The target is an RNase H type-1 domain-containing protein from the walnut family, Juglandaceae. Its binding site combines the end of a helix, a neighbouring hydrophobic patch and an exposed strand flanked by acidic residues.

Target sequence: MFKANWDAAIDKVNSRVGIGVIVRNSEGAVMASLCSSMDLVPDPLLGEAIAARRASSFGADLGLQHIILEGDSLLVVKAIQNKEDSWSDSGLVIRDIKILLSKFLSWSVLHVHREVNVIAHHLAKFALTCQEDCIMIEDCPPCIKQLL

The starting design is a 68-residue minibinder: MSLAEIREALIELYKAEGRQDPRFLVKLLERLRARNDGPPEIRISDSKFSPRFRERLEFILNEFRKRQ

The two are predicted to dock like this:
Amino acid sequence: MFKANWDAAIDKVNSRVGIGVIVRNSEGAVMASLCSSMDLVPDPLLGEAIAARRASSFGADLGLQHIILEGDSLLVVKAIQNKEDSWSDSGLVIRDIKILLSKFLSWSVLHVHREVNVIAHHLAKFALTCQEDCIMIEDCPPCIKQLL
Amino acid sequence: MSLAEIREALIELYKAEGRQDPRFLVKLLERLRARNDGPPEIRISDSKFSPRFRERLEFILNEFRKRQ
Repeated sequence: MFKANWDAAIDKVNSRVGIGVIVRNSEGAVMASLCSSMDLVPDPLLGEAIAARRASSFGADLGLQHIILEGDSLLVVKAIQNKEDSWSDSGLVIRDIKILLSKFLSWSVLHVHREVNVIAHHLAKFALTCQEDCIMIEDCPPCIKQLL
Repeated sequence: MSLAEIREALIELYKAEGRQDPRFLVKLLERLRARNDGPPEIRISDSKFSPRFRERLEFILNEFRKRQ
């Protein structure tokens, strides 16, 4: 069983979102981390949903069969758990997440408090300084390891 | 190098250094190649791996970054 923690960091000035994902195994060892940024009109709910979608696709790219998604957005967590779809911008992203997750042998999504999600949060902020997607193998960026 | 050659080189490198099977890295590279997308930057910790291991792993990743 693997855990994927996600978070999003909104840059209102430049209309960008930073996306952070960290994947750990059942022993807590870091398997990989992801930093990605993209243009986005400031919308915290949409940004969180997009980050969760990226965590789902990243888990699939790593070949995980069993995944636990964790994030600090209760609205996103509840939306993924909800049987009914919404047609809002974030609702369409949530629908994509549900499709991605359906391809795993097993999955769940859990809400975690901000203090449990610190690494993903700092990855998301770091991502705003990156020009391209960055994947770290069996590690996370040095500036974030200091907070561990 | 072909994707198959990259996979074998990664397996041999990790085995030679007594490290865990690189299965997640191999799977990631296979998925990225299959999508034919521009690859993301894949980075290796400077402090976690020996200089020799880092150099060899970086060489293999550079071969992956080349279009084949």

The binder's second helix lies against target F2, M31 and D61 to L64, and the following loop runs along target D133 to D139. All structures and binding outcomes described here are computed predictions, not measurements. Each candidate is made from the current lead and compared with it, and its mutations are carried forward only if it takes the lead.

## Candidate 1: R31→A and E41→P

Binder R31 touches target D61 and hydrogen-bonds to the A60 backbone, while binder E41 lies near target E132 and makes backbone hydrogen bonds with D133 and I135. With alanine and proline, the modelled interaction gets stronger, and this becomes the current lead. A31 still touches D61, and P41 rests against D133 and keeps the I135 bond. Relief of repulsion from E132 may contribute, although neither mutation is tested alone.

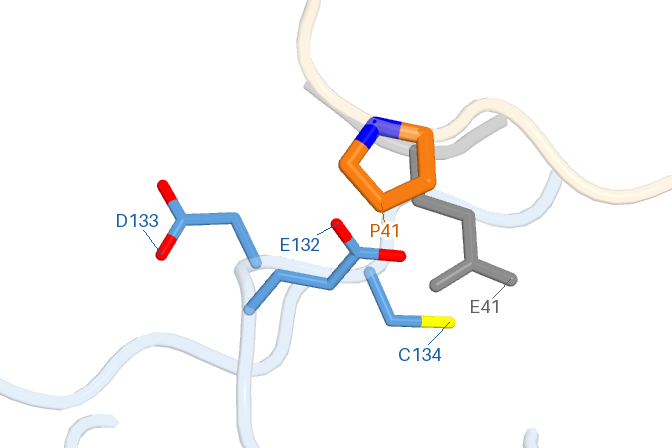
E41→P beside target E132, D133 and C134, with the old side chain gray, the new one orange and target residues blue. Throughout, dashed lines are the polar contacts of just the one model drawn; the description keeps to bonds found in a majority of the models.

## Candidate 2: R43→E and S45→T

In the binder's loop, R43 touches target C134 and pairs with the I135 backbone, and S45 hydrogen-bonds to target D139. Mutating both is expected to reduce affinity greatly. No reliable binding pose emerges, so contacts cannot show which mutation is responsible.

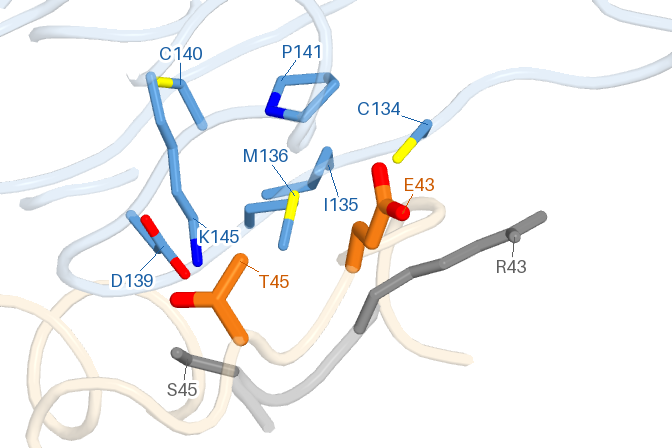
R43→E and S45→T, overlaid on the earlier pose, near target C134, I135 and D139.

## Candidate 3: L28→T

L28, in the binder's second helix, lies against target I135 and shares a backbone hydrogen bond with D61. Threonine makes the modelled interaction much weaker, and the binder cannot be placed with confidence. A short, polar, β-branched residue probably suits neither the hydrophobic contact nor the helix.

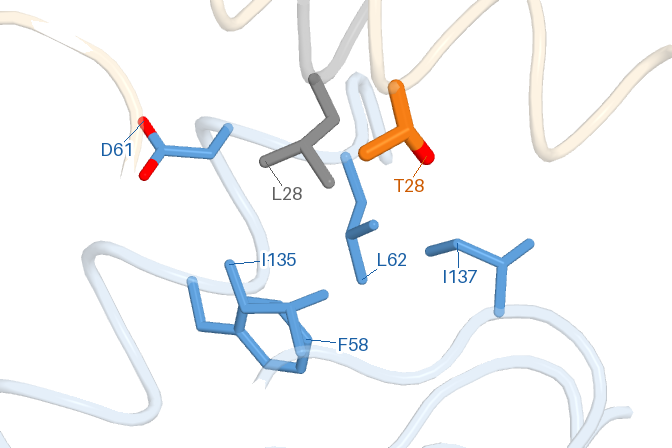
L28→T among target F58, D61, L62, I135 and I137.

## Candidate 4: K27→R and R35→Q

Binder K27 contacts target L62 and G63, and binder R35 forms a salt bridge with target D61. Predicted affinity falls sharply with these mutations. R27 only grazes target D61 to G63, Q35 hydrogen-bonds to D61, and binder F24 loses touch with L62. Both looser packing and the missing charge pair could be costly.

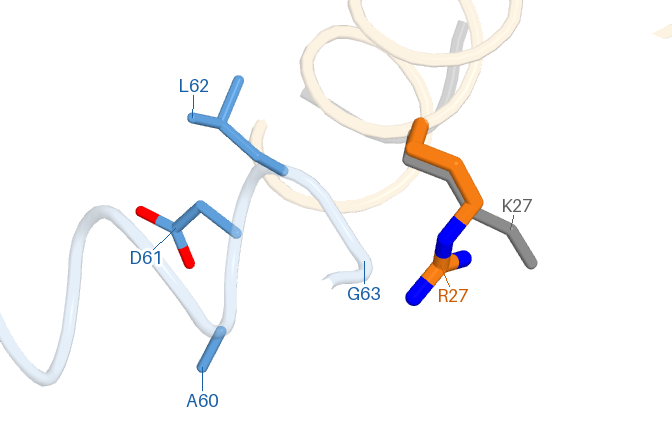
K27→R beside target A60 to G63.

## Candidate 5: S45→V

Valine replaces the binder serine that touches and hydrogen-bonds to target D139. The modelled interaction gets weaker. V45 meets target M136 instead, and binder P41 loses its D133 contact and I135 backbone bond. The small, polar serine seems to help seat the loop along the strand.

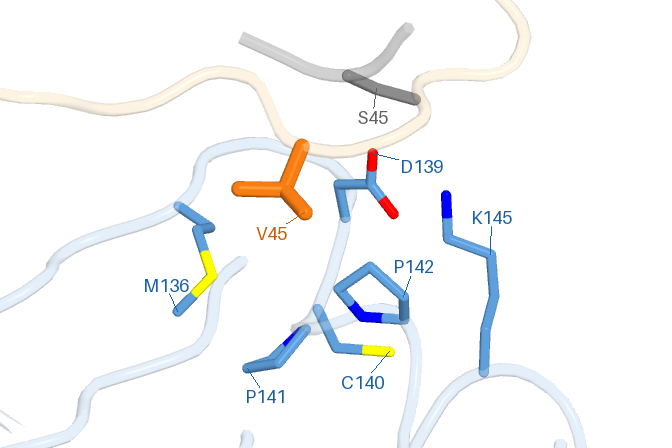
S45→V near target M136, D139 and K145.

## Candidate 6: F24→M and K27→N

Binder F24 occupies the patch formed by target F2, M31, L62 and L64, and binder K27 lies over L62 and G63. The mutations are expected to enhance affinity, and both are carried forward. M24 covers the same patch, while N27 keeps the lysine's contacts and adds a hydrogen bond to the L62 backbone. Helix ends expose backbone groups that suit an amide, though methionine's flexibility might equally account for the gain.

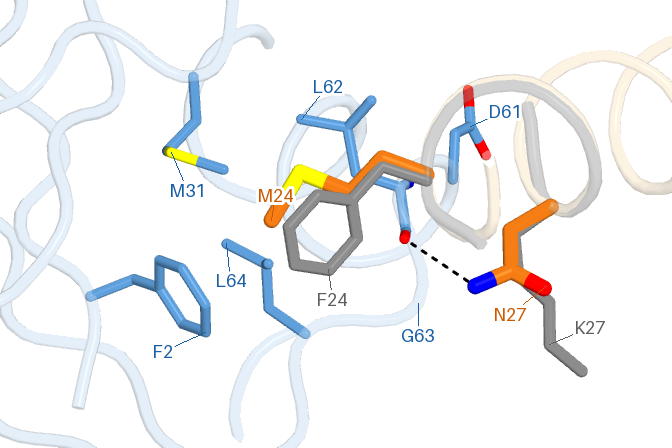
F24→M and K27→N against target F2, M31 and D61 to L64.

## Candidate 7: L32→Y

L32, on the binder's second helix, has no consistent contact with the target. With tyrosine, the modelled interaction gets stronger, making this the current lead. Y32 brushes target R54, D61 and I135. Its longer reach and polar tip may suit this mixed surface, but such light contacts explain the gain only partly.

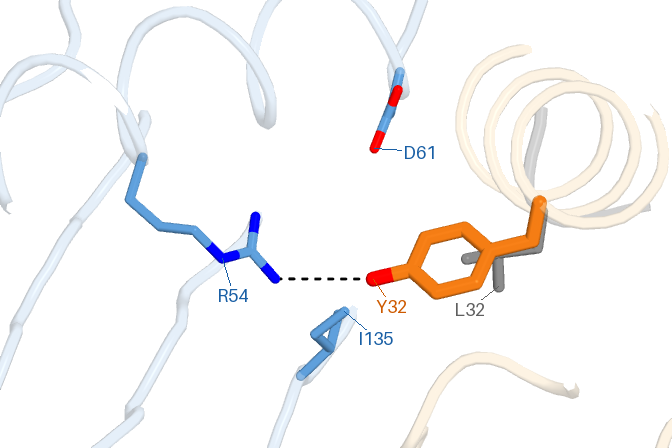
L32→Y near target R54, D61 and I135.

## Candidate 8: R19→M and I44→K

In the current lead, R19 forms a salt bridge with target E138, and I44 lightly touches target M136. A large loss of affinity is predicted. M19 lies against I137 and E138, and K44 still only skims M136. The backbones of binder Q20 and D21 gain hydrogen bonds to E138, but binder S45 stops packing against target D139 and binder S47 loses its bond to target K145. The new bonds apparently fail to offset the lost salt bridge and loop contacts.

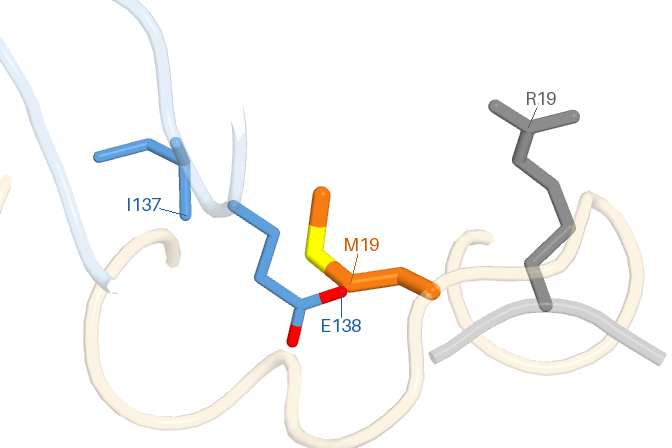
R19→M beside target I137 and E138, with the old binder overlaid on the new pose.

## Candidate 9: R33→Y

Binder R33 sits in the second helix without a lasting target partner. Tyrosine leaves predicted affinity about the same. It finds no partner either, suggesting that this position lies outside the interface.

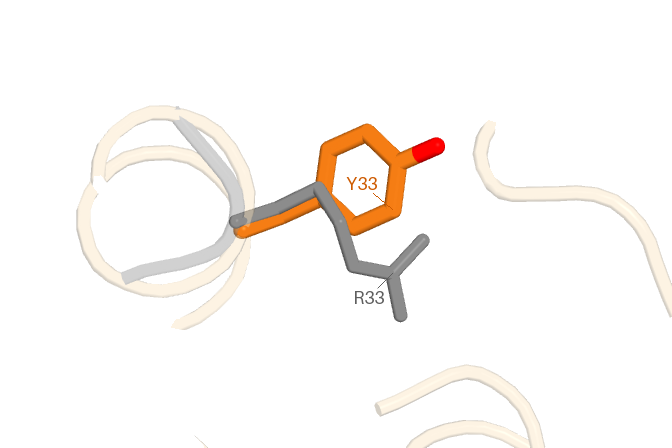
R33→Y, with no target residue close enough to draw.

## Candidate 10: L28→Y

Tyrosine replaces the binder leucine that touches target I135 and bonds to the D61 backbone. This is expected to reduce affinity. Y28 keeps both interactions and also presses against target F58 and D61, but binder I42 loses contact with I135. The larger ring may crowd the place where helix and loop meet the target.

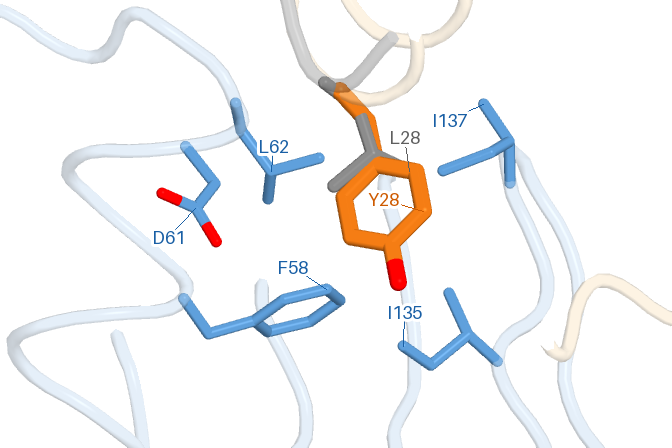
L28→Y among target F58, D61, L62, I135 and I137.

## Candidate 11: I11→E

I11, in the binder's first helix, makes no sustained target contact. The modelled interaction is essentially unchanged by glutamate. E11 also stays clear of the target, presumably too far away for its charge to matter.

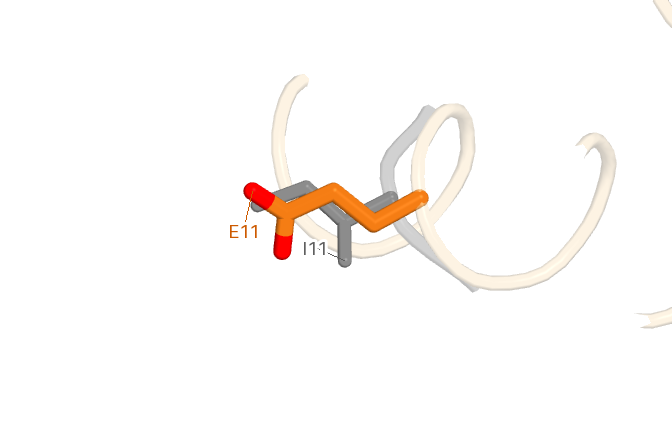
I11→E, with no target residue near enough to show.

## Candidate 12: I42→A and S47→Y

Binder I42 rests on target I135, and binder S47 hydrogen-bonds to target K145. With both replaced, the modelled interaction gets far weaker. A42 hardly reaches I135, and Y47 has no stable partner. The bonds from binder P41 to target I135 and from binder S45 to target D139 also disappear, suggesting that the loop loosens along its length.

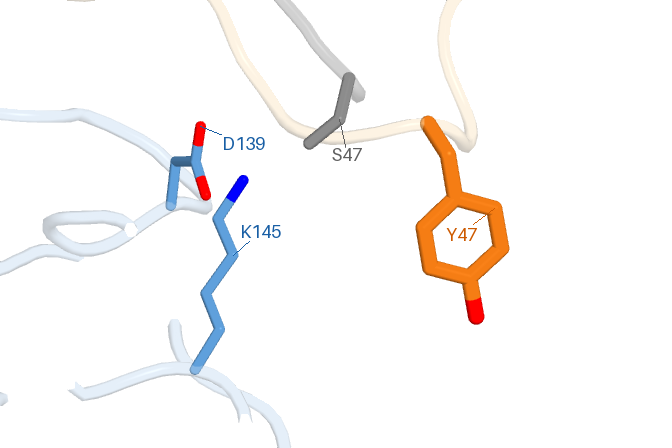
S47→Y near target D139 and K145.

## Candidate 13: D21→S and I42→V

Binder D21 has no regular target contact, whereas binder I42 lies against target I135. Little change in affinity is expected. S21 grazes target E138, V42 grazes I135, and binder K48 gains a hydrogen bond to the E138 backbone. Either the lighter packing is tolerated or the small gains compensate for it.

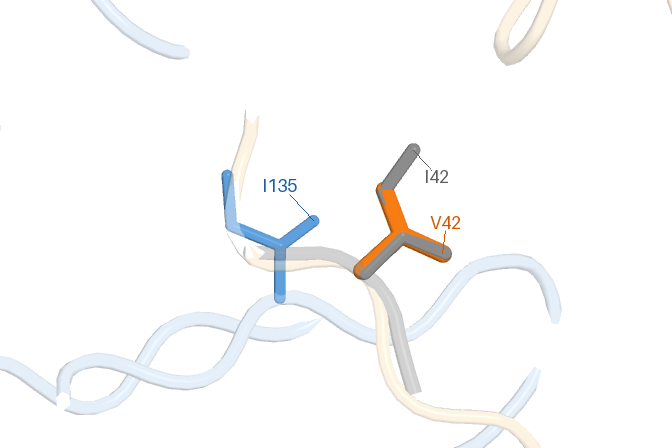
I42→V beside target I135.

## Candidate 14: R43→E

Binder R43, which touches target C134 and pairs with the I135 backbone, is now mutated alone. Predicted affinity holds steady. E43 keeps both interactions despite the reversed charge, so this position probably works through its backbone. That points to S45→T, or the combination, as the problem in candidate 2, although the lead has since changed.

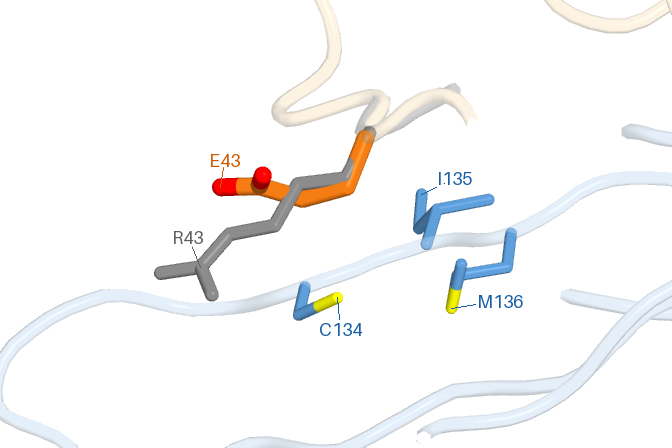
R43→E along target C134, I135 and M136.

## Candidate 15: Q20→E and R43→T

Binder Q20 lacks a consistent target partner, while binder R43 meets target C134 and I135. The modelled interaction remains about as strong. E20 stays unengaged, and T43 retains the I135 backbone bond while touching M136 in place of C134, consistent with backbone pairing mattering most here.

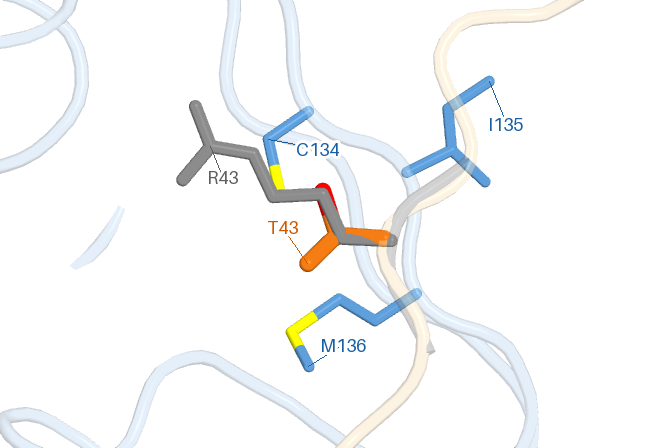
R43→T along target C134, I135 and M136.

## Candidate 16: K15→R and R43→T

The same mutation of binder R43, opposite target C134 and I135, now accompanies one at binder K15, which has no lasting target contact. No appreciable shift in affinity is predicted. R15 remains off the interface, and T43 again touches M136 and bonds to I135, which probably preserves the loop's position.

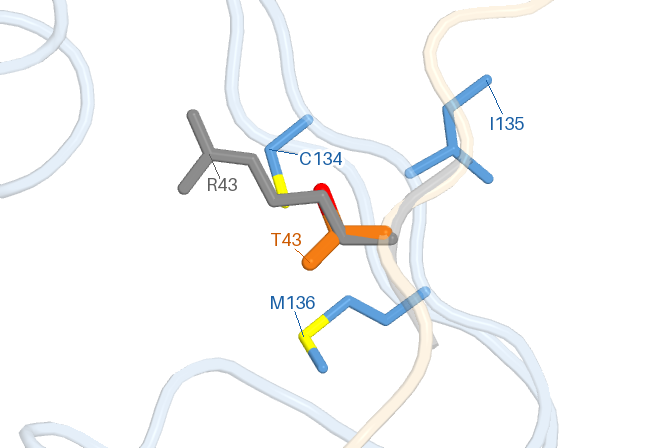
R43→T beside target C134 to M136.

## Candidate 17: R19→E and L28→K

Binder R19 pairs with target E138, and binder L28 contacts target I135 and the D61 backbone. These mutations are expected to reduce affinity severely, and no dependable pose is found. Repulsion from E138 and a charge placed against a hydrophobic surface are both plausible causes.

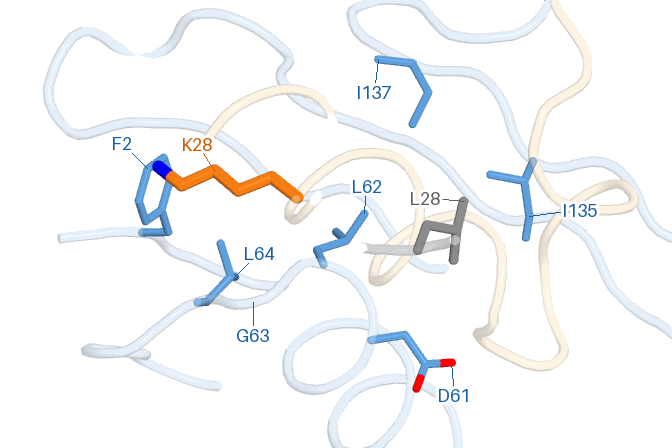
L28→K, overlaid on the earlier pose, near target D61, L62, I135 and I137.

## Candidate 18: R35→E and I44→M

Binder R35 holds the salt bridge to target D61, and binder I44 just reaches target M136. The modelled interaction gets much weaker. Neither new residue maintains a target contact. Charge reversal beside D61 is the likelier cause, in line with candidate 4, but neither candidate mutates R35 alone.

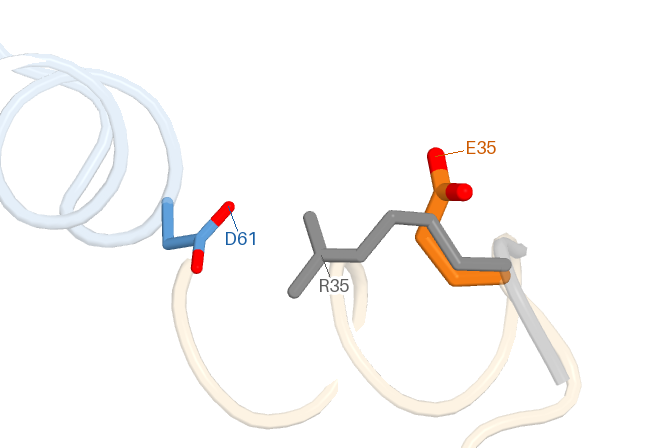
R35→E near target D61.

## The final design and what the target favors

The best design overall is candidate 7, which carries F24→M, K27→N, R31→A, L32→Y and E41→P. Its interface is predicted with confidence, and its modelled interaction is far stronger than that of the starting design.

Final sequence: MSLAEIREALIELYKAEGRQDPRMLVNLLEAYRARNDGPPPIRISDSKFSPRFRERLEFILNEFRKRQ

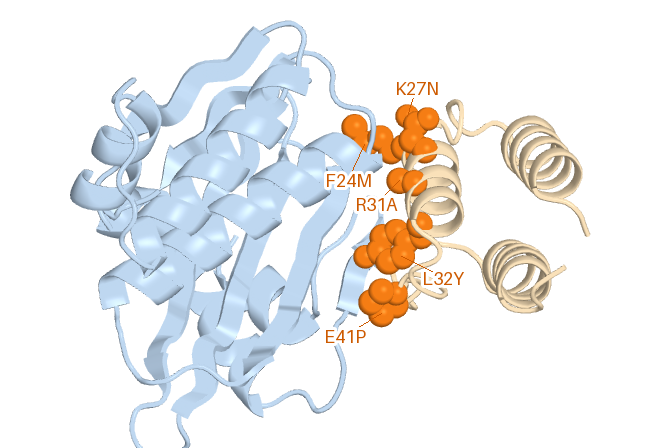
The final complex, with the target pale blue, the binder pale orange and side chains that differ from the start as orange spheres.

On the binder's second helix, the predictions favor hydrophobic side chains: M24 on target F2, M31, L62 and L64, L25 on target I137, and L28 on target I135. Size appears to matter at position 28, where both threonine and tyrosine fare worse. Around them, the favored helix has an amide at 27 for the target L62 backbone, a small residue at 31 and tyrosine at 32.

In the binder's loop, the predictions favor backbone pairing of P41 and residue 43 with target I135, a branched hydrophobic residue at 42, and small polar serines at 45 and 47 for target D139 and K145. Binder R19 and R35 supply positive partners for target E138 and D61, while binder positions 11, 15, 20, 33 and 43 tolerate the substitutions tried. Although much of the evidence comes from paired mutations, the predictions argue against neutralizing or reversing those arginines, placing a polar or charged residue at 28, or replacing the loop serines with bulkier side chains.